The target is a eukaryotic autophagy-related protein.

Target sequence: MAKSSFKMEHPLERRQAEAARIREKYPDRIPVIVERAEKSDVPEIDKKKYLVPADLTVGQFVYVVRKRIKLSPEKAIFIFVKNMLPPTAAIMSGVYEEYKDEDGFLYMSYSGENTFGMMI

Starting minibinder sequence: SEEEEEEEEEEEGGETKEELYRRIARALRKLFEEDPDDVKALEEDPQYIELHFKNMSRRQLRRLIRLFAQIRFWDDDDEDQ

The two are predicted to dock like this:
Amino acid sequence: MAKSSFKMEHPLERRQAEAARIREKYPDRIPVIVERAEKSDVPEIDKKKYLVPADLTVGQFVYVVRKRIKLSPEKAIFIFVKNMLPPTAAIMSGVYEEYKDEDGFLYMSYSGENTFGMMI
Amino acid sequence: SEEEEEEEEEEEGGETKEELYRRIARALRKLFEEDPDDVKALEEDPQYIELHFKNMSRRQLRRLIRLFAQIRFWDDDDEDQ
């Protein structure tokens, strides 16, 4: 199982219904779940669910996430999708279509390290 | 051409990039208004606003402002607003 606390807290049927409702109400927006990667030294985000416009770039979204977690300007943050680092210029709708979960959300993890999950 | 001149005049006579950076900060601020530290975090990051967006034209910055204004976030206890 992925280490998503959102997936652990909510059954698939509920997650699917929520994503479908959001997509019906906002068909040009992307529903995103943002969670901290395990054992990262960056602050935990207080709100996990995001709805973003389709044309937003990954880099622009990373900027929003930095501000939500109040990360110090000197600290780096990396956002991963399925353990891969998407290009900052990638468009959120393209990332969504390629990597969306079966429940209809796009799952993104953030870390202060360019290595997803500490392996050792 | 008049249409090209309007775009140049818009760049000349419209909002400055500094004003547009402040509007970007305000759009982001609305996302964080529930947290009293959000204003301070935006104020502590003026270099990031400028550095991340300084190569954008004023037209592109206006589009970014609209994009940021469309971002929503919520929790299980929140309704989608």

Every structure and every verdict on binding here comes from a prediction, and none from a measurement.

## Variant 1: I49A

I49A, in the binder's second helix, is favored by the calculation over the starting design. Isoleucine rests against target Y63, whereas alanine only grazes it. Meanwhile binder F68 reaches that tyrosine, binder L28 meets target K67, and binder Y48 gains a hydrogen bond to target R66. Removing a bulky, branched side chain may let its neighbors settle against the target helix. The edit is carried forward in the running best.

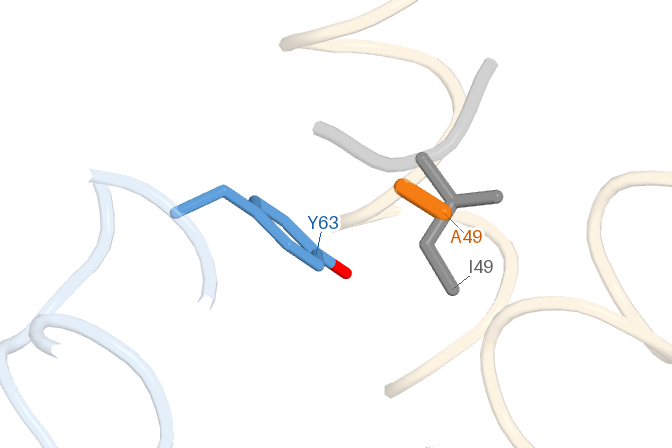
I49A beside target Y63, with the old side chain in gray, the new one in orange and the target in blue. Here and below, any dashes link polar atoms that lie close in one sampled model; the discussion ignores those that don't recur across predictions.

## Variant 2: F53Y

F53Y, also in the second helix, has a strongly negative predicted effect. Phenylalanine lies against target Y63, but tyrosine finds no lasting partner. Binder L28 and Y48 lose target K67, although binder L51 picks up target Q60 and Y63. The only chemical difference is a hydroxyl, which suggests that this site accommodates a polar tip poorly.

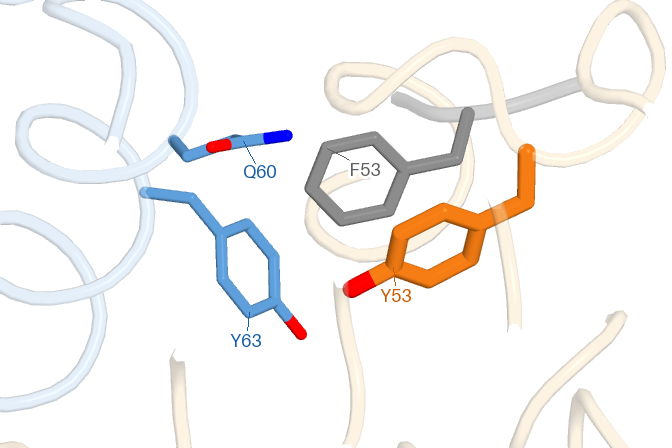
F53Y with target Q60 and Y63.

## Variant 3: F32L

F32L, in the first helix, underperforms the running best in silico. The phenyl ring touches target V64, K67 and R68. Leucine keeps the basic residues and adds a backbone hydrogen bond to R68, but gives up V64, and binder Y48 loses its bond to target R66. Leucine is still hydrophobic, so the missing ingredient is probably the ring's reach or shape.

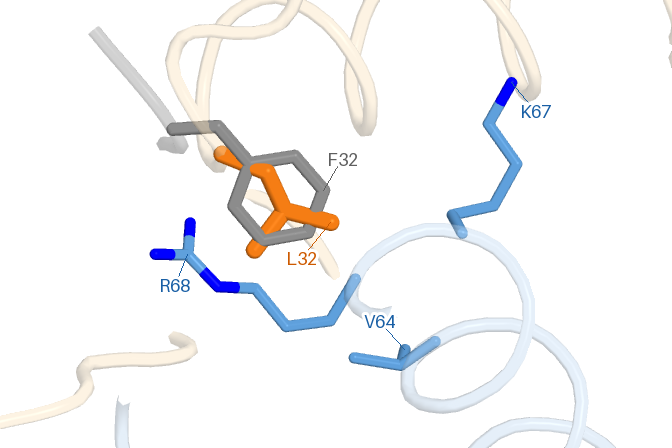
F32L with target V64, K67 and R68.

## Variant 4: L67Q

L67Q, in the third helix, leaves the prediction about level. Leucine sits against target P53, D55 and L56. Glutamine stays with P53 and L56 and hydrogen-bonds to both the side chain and backbone of D55. This mixed patch seems to accept polar bonds in exchange for greasy surface. The running best keeps leucine.

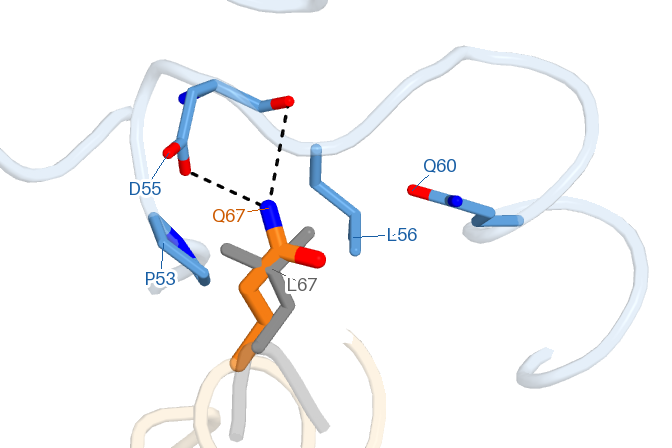
L67Q among target P53, D55, L56 and Q60.

## Variant 5: D75H

D75H, in the loop after the binder's strand, is neither favored nor disfavored. Aspartate lies alongside target K47, while histidine merely brushes target R21. Elsewhere, binder D38 gains a salt bridge with target K70 and binder W74 meets target V32, which may offset the loss. The edit is not kept.

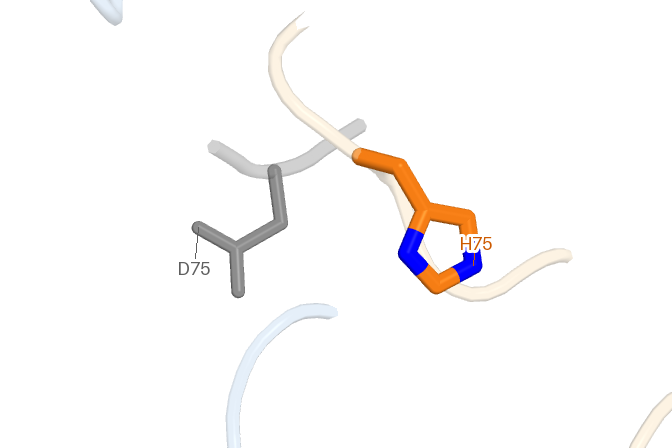
D75H, with the old binder laid onto the new pose.

## Variant 6: R72Q

R72Q, in the binder's strand, has a neutral predicted effect. Arginine pairs with target L51 through a hydrogen bond between backbones. Glutamine preserves that bond and also leans on the leucine. Strand pairing uses main-chain atoms, which plausibly explains why the positive charge is dispensable. Arginine stays in the running best.

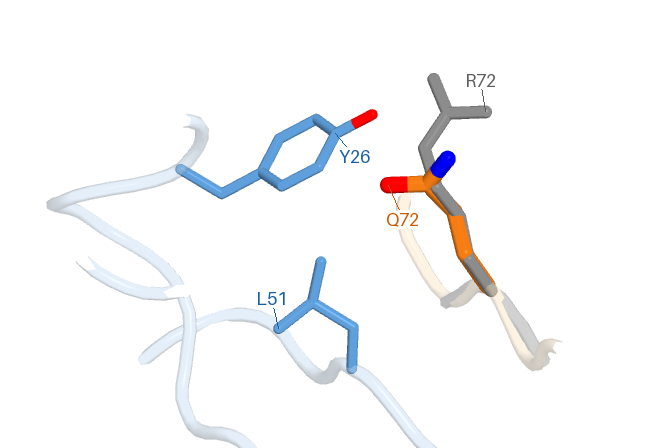
R72Q next to target Y26 and L51.

## Variant 7: Y48Q

Y48Q, in the second helix, performs about as well as the running best in silico. Tyrosine contacts target Y63, K67 and P73, and hydrogen-bonds to target R66 and the backbone of target L71. Glutamine only skims this surface. Binder A49 gains a backbone hydrogen bond to target Y63, but the contacts do not really explain why so much can go at no apparent cost. Tyrosine is retained.

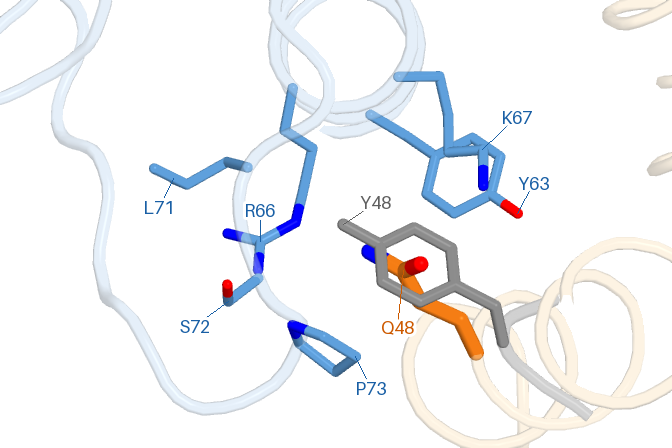
Y48Q facing target Y63, R66, K67, L71 and P73.

## Variant 8: R72K

R72K makes the design about as likely to bind as before, by the model. Lysine keeps both the charge and the backbone pairing with target L51, and adds the same contact with that leucine that glutamine makes. With charged and neutral residues faring alike, the backbone appears to be what matters here. The running best is unchanged.

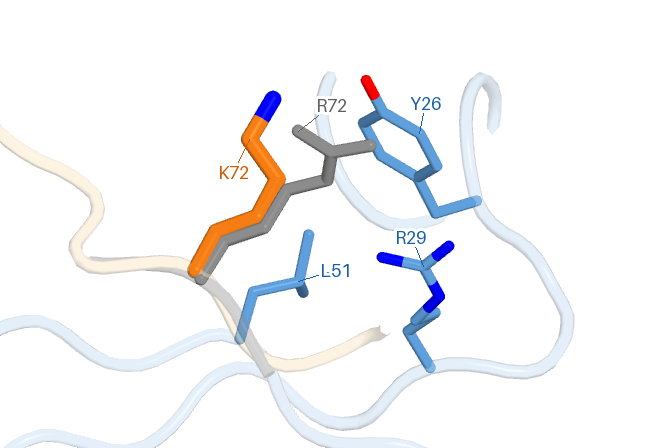
R72K with target Y26, R29 and L51.

## Variant 9: L31N

L31N, in the first helix, is disfavored by the calculation. Leucine has only a glancing contact with target V64, and asparagine holds none. The salt bridge from binder D45 to target K67 disappears, and binder D38 comes near the like-charged target D46. Asparagine is polar and a poor helix former, so it may act indirectly by unsettling this part of the binder.

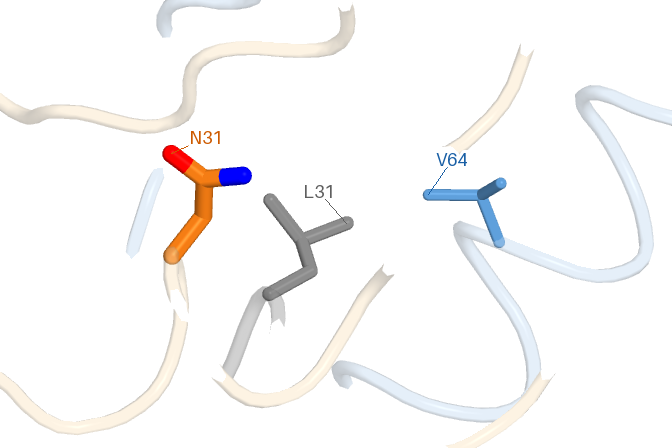
L31N near target V64.

## Variant 10: D75L

For D75L, the predicted effect is negative. Aspartate's contact with target K47 is lost and leucine finds no replacement, though binder E34 and D38 gain salt bridges to target R68 and K70. Histidine also leaves K47, without a penalty, so that loss alone is not the explanation. A purely hydrophobic side chain may simply be ill suited to this charged loop.

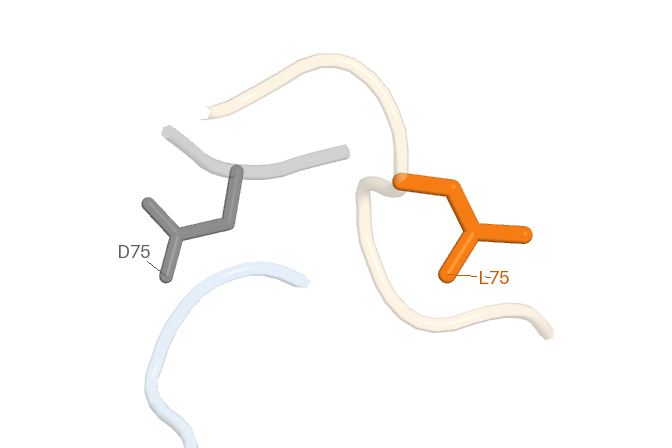
D75L, with the earlier binder superimposed on the new pose.

## Variant 11: F32W

F32W makes the design much less likely to bind, by the model. Tryptophan keeps phenylalanine's contacts with target V64 and R68 but drops target K67. Binder L28 and Y48 also lose that lysine, and Y48 parts from target P73. The larger ring probably does not fit the space and pushes neighboring binder residues off the target.

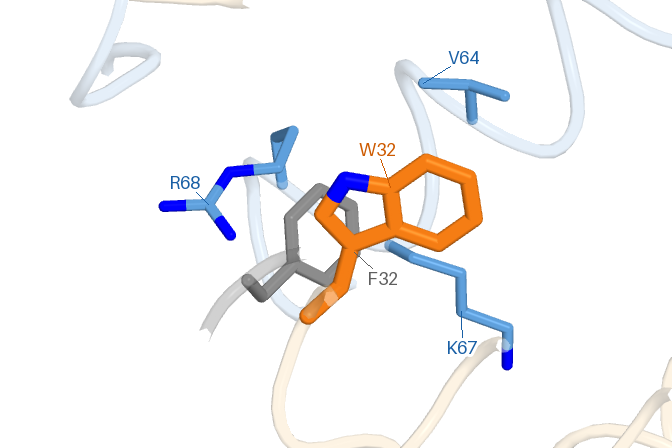
F32W against target V64, K67 and R68.

## Variant 12: F53M

F53M underperforms in silico. Methionine does not maintain phenylalanine's contact with target Y63. Binder F32 trades target R68 for that tyrosine, and the hydrogen bond from binder Y48 to target R66 goes. A flexible hydrophobic chain seems an incomplete substitute for a flat, rigid ring beside another aromatic residue.

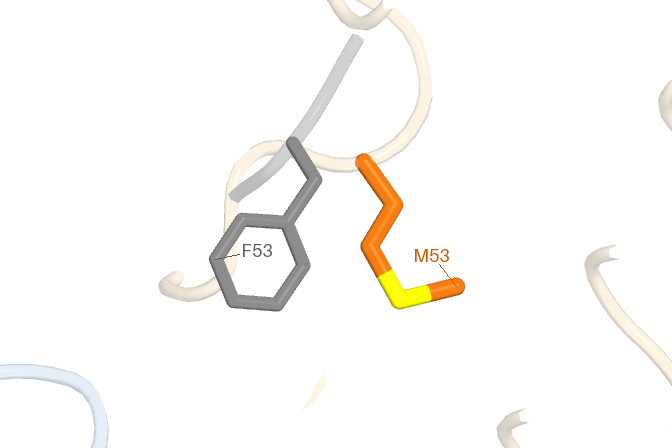
F53M, with the old binder overlaid on the new pose.

## Variant 13: F32H

F32H is strongly disfavored by the calculation. Histidine touches target K67 and makes a backbone hydrogen bond to target R68, but lacks phenylalanine's packing against V64 and R68. The binder shifts on the target, and its Y48 loses target K67 and P73. Aromatic character alone is apparently not enough when the ring is smaller and polar.

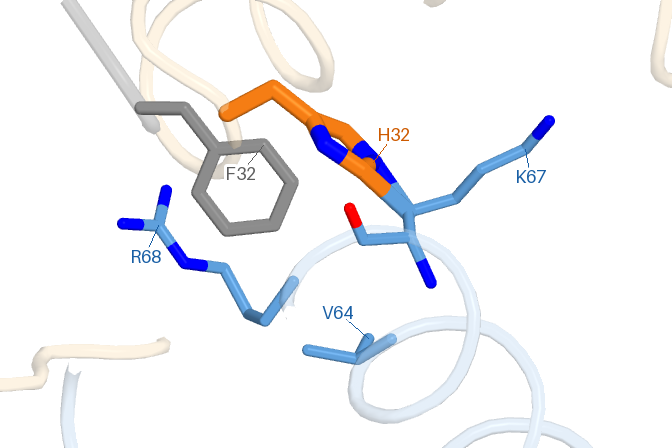
F32H alongside target V64, K67 and R68.

## Variant 14: F68L

F68L, in the third helix, roughly ties with the running best in silico. Phenylalanine spans target L56, Q60, Y63 and V64, whereas leucine just reaches V64. Binder I24 and A49 now contact target Y63, so nearby residues may compensate for a smaller hydrophobic side chain. The edit is not adopted.

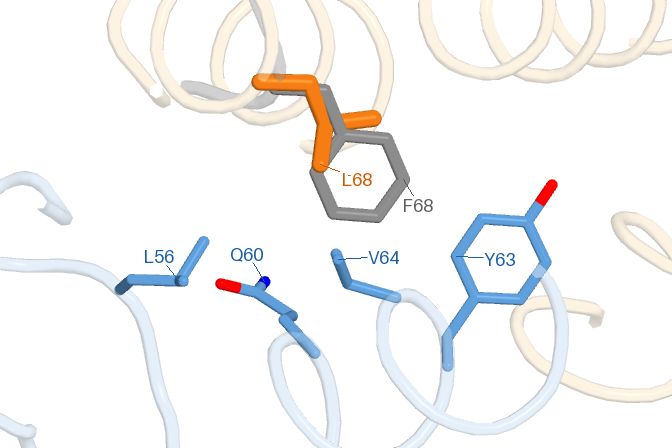
F68L among target L56, Q60, Y63 and V64.

## Variant 15: F53Q

F53Q underperforms in silico by a wide margin. Glutamine loses the contact with target Y63, and the surroundings rearrange much as they do with methionine. Since the two are similar in length, the heavier penalty plausibly reflects the polar amide. Together with the tyrosine result, this points to a site that prefers a nonpolar ring.

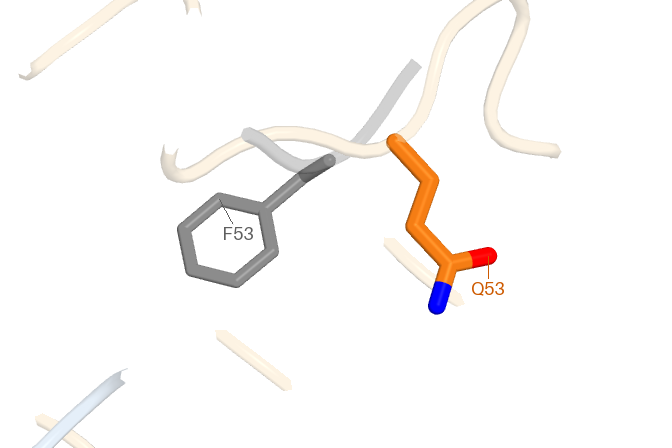
F53Q, with the previous binder placed on the new pose.

## Variant 16: F68G

The predicted effect of F68G is large and negative. Glycine has no side chain to cover target L56, Q60, Y63 and V64. Binder D45 also loses its salt bridge with target K67, and binder Y48 leaves target Y63. Leucine is tolerated here with little direct contact, so the likely trouble is an empty cavity, a loosened helix, or both.

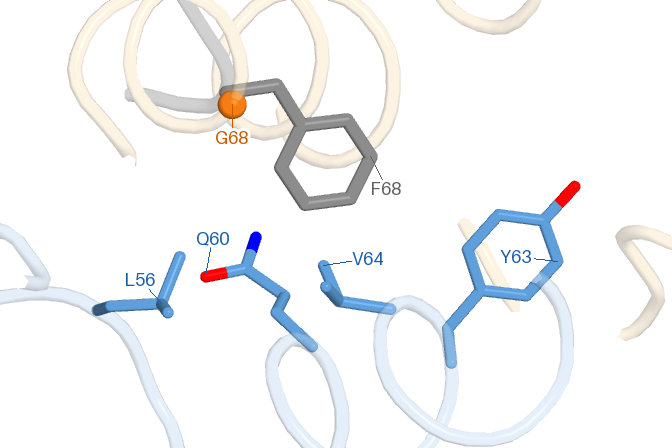
F68G with target L56, Q60, Y63 and V64.

## Variant 17: F73I

F73I, in the binder's strand, outperforms the running best in silico. Isoleucine keeps phenylalanine's contacts with target K47 and Y50 and lets go of target R68, while binder A49 gains a backbone hydrogen bond to target Y63. Side chains branched at the beta carbon suit strands, and this compact one may also fit better beside Y50. The edit joins I49A in the running best.

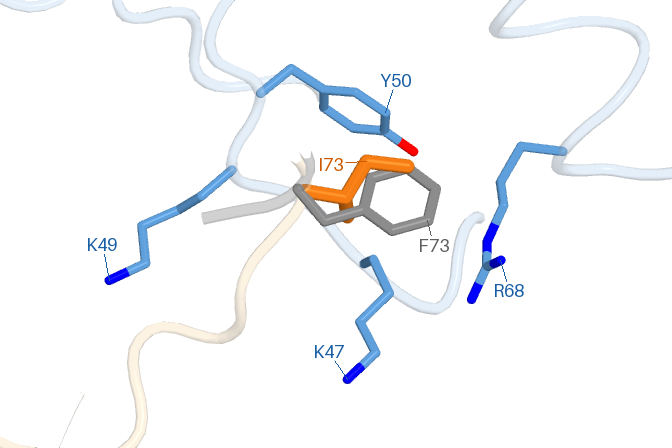
F73I with target K47, K49, Y50 and R68.

## Variant 18: I73Y

I73Y leaves the design less likely to bind, by the model. Tyrosine meets target K47 and Y50 just as isoleucine does, so the local contacts do not account for the difference. Farther away, binder A49 and H52 lose their hydrogen bonds to target Y63 and R66, respectively. A bulky ring on the strand may alter how the second helix sits. Isoleucine stays.

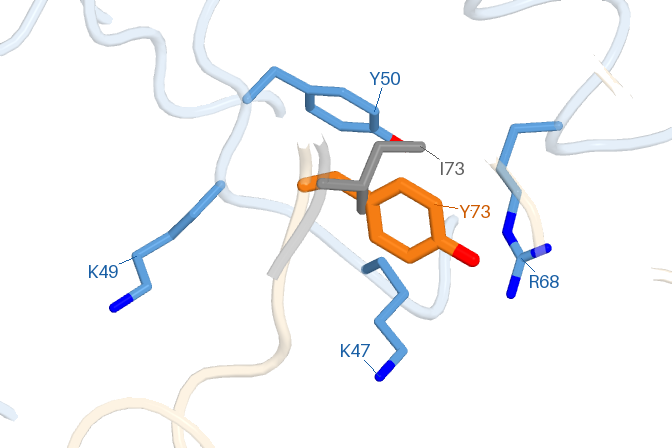
I73Y beside target K47, K49, Y50 and R68.

## Variant 19: Y48A

Y48A is disfavored by the calculation. Alanine makes only faint contact with target Y63 and K67, giving up target P73 and tyrosine's hydrogen bonds to target R66 and L71. Binder H52 also loses its bond to R66. Glutamine sheds similar contacts without penalty, so some side-chain length or polarity may matter, although that comparison is made on a design without F73I.

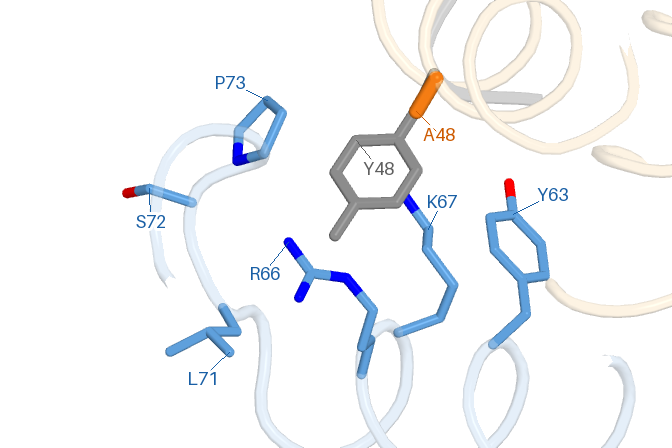
Y48A facing target Y63, R66, K67, L71 and P73.

## The final design and what the target wants

The overall best design is I49A+F73I, which far outperforms the starting design in silico and has a confidently predicted interface.

Final sequence: SEEEEEEEEEEEGGETKEELYRRIARALRKLFEEDPDDVKALEEDPQYAELHFKNMSRRQLRRLIRLFAQIRIWDDDDEDQ

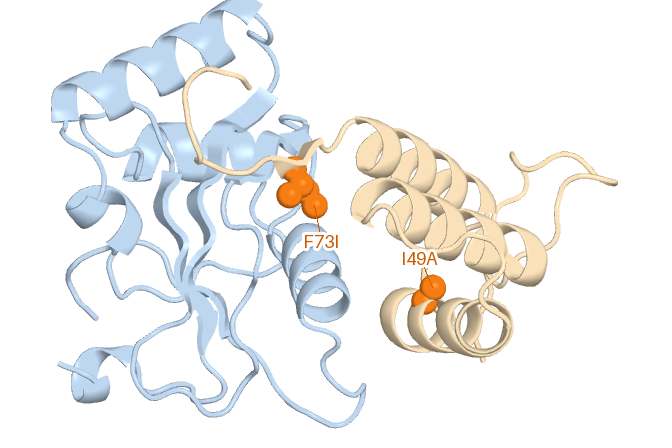
The final complex, with the target in pale blue, the binder in pale orange and the side chains from I49A+F73I as orange spheres.

The predictions favor a binder that pairs a short strand with the target's strand and lays its helices around target Y63. On the binder's strand, position 72 bonds through its backbone to target L51 and accepts arginine, lysine or glutamine. Position 73 does better with isoleucine than with phenylalanine or tyrosine. Binder W74, never edited, pairs with target K49, nestles against target I22, Y50 and L51, and hydrogen-bonds to target E18. Binder D75 ends in a salt bridge with target K47; histidine is tolerated there, while leucine is disfavored.

On the binder's helices, the calculation prefers phenylalanine at 32, against target V64, K67 and R68, and at 53, against target Y63. It favors small alanine over isoleucine at 49, leucine over asparagine at 31, and a substantial hydrophobic residue at 68. Position 48 accepts tyrosine or glutamine but fares worse with alanine, and position 67 takes leucine or glutamine.

The predictions argue most strongly against polar groups at binder positions 32 and 53, an oversized ring at 32, and glycine at 68. Both retained edits make a side chain smaller, which suggests that this target rewards a close fit more than added bulk.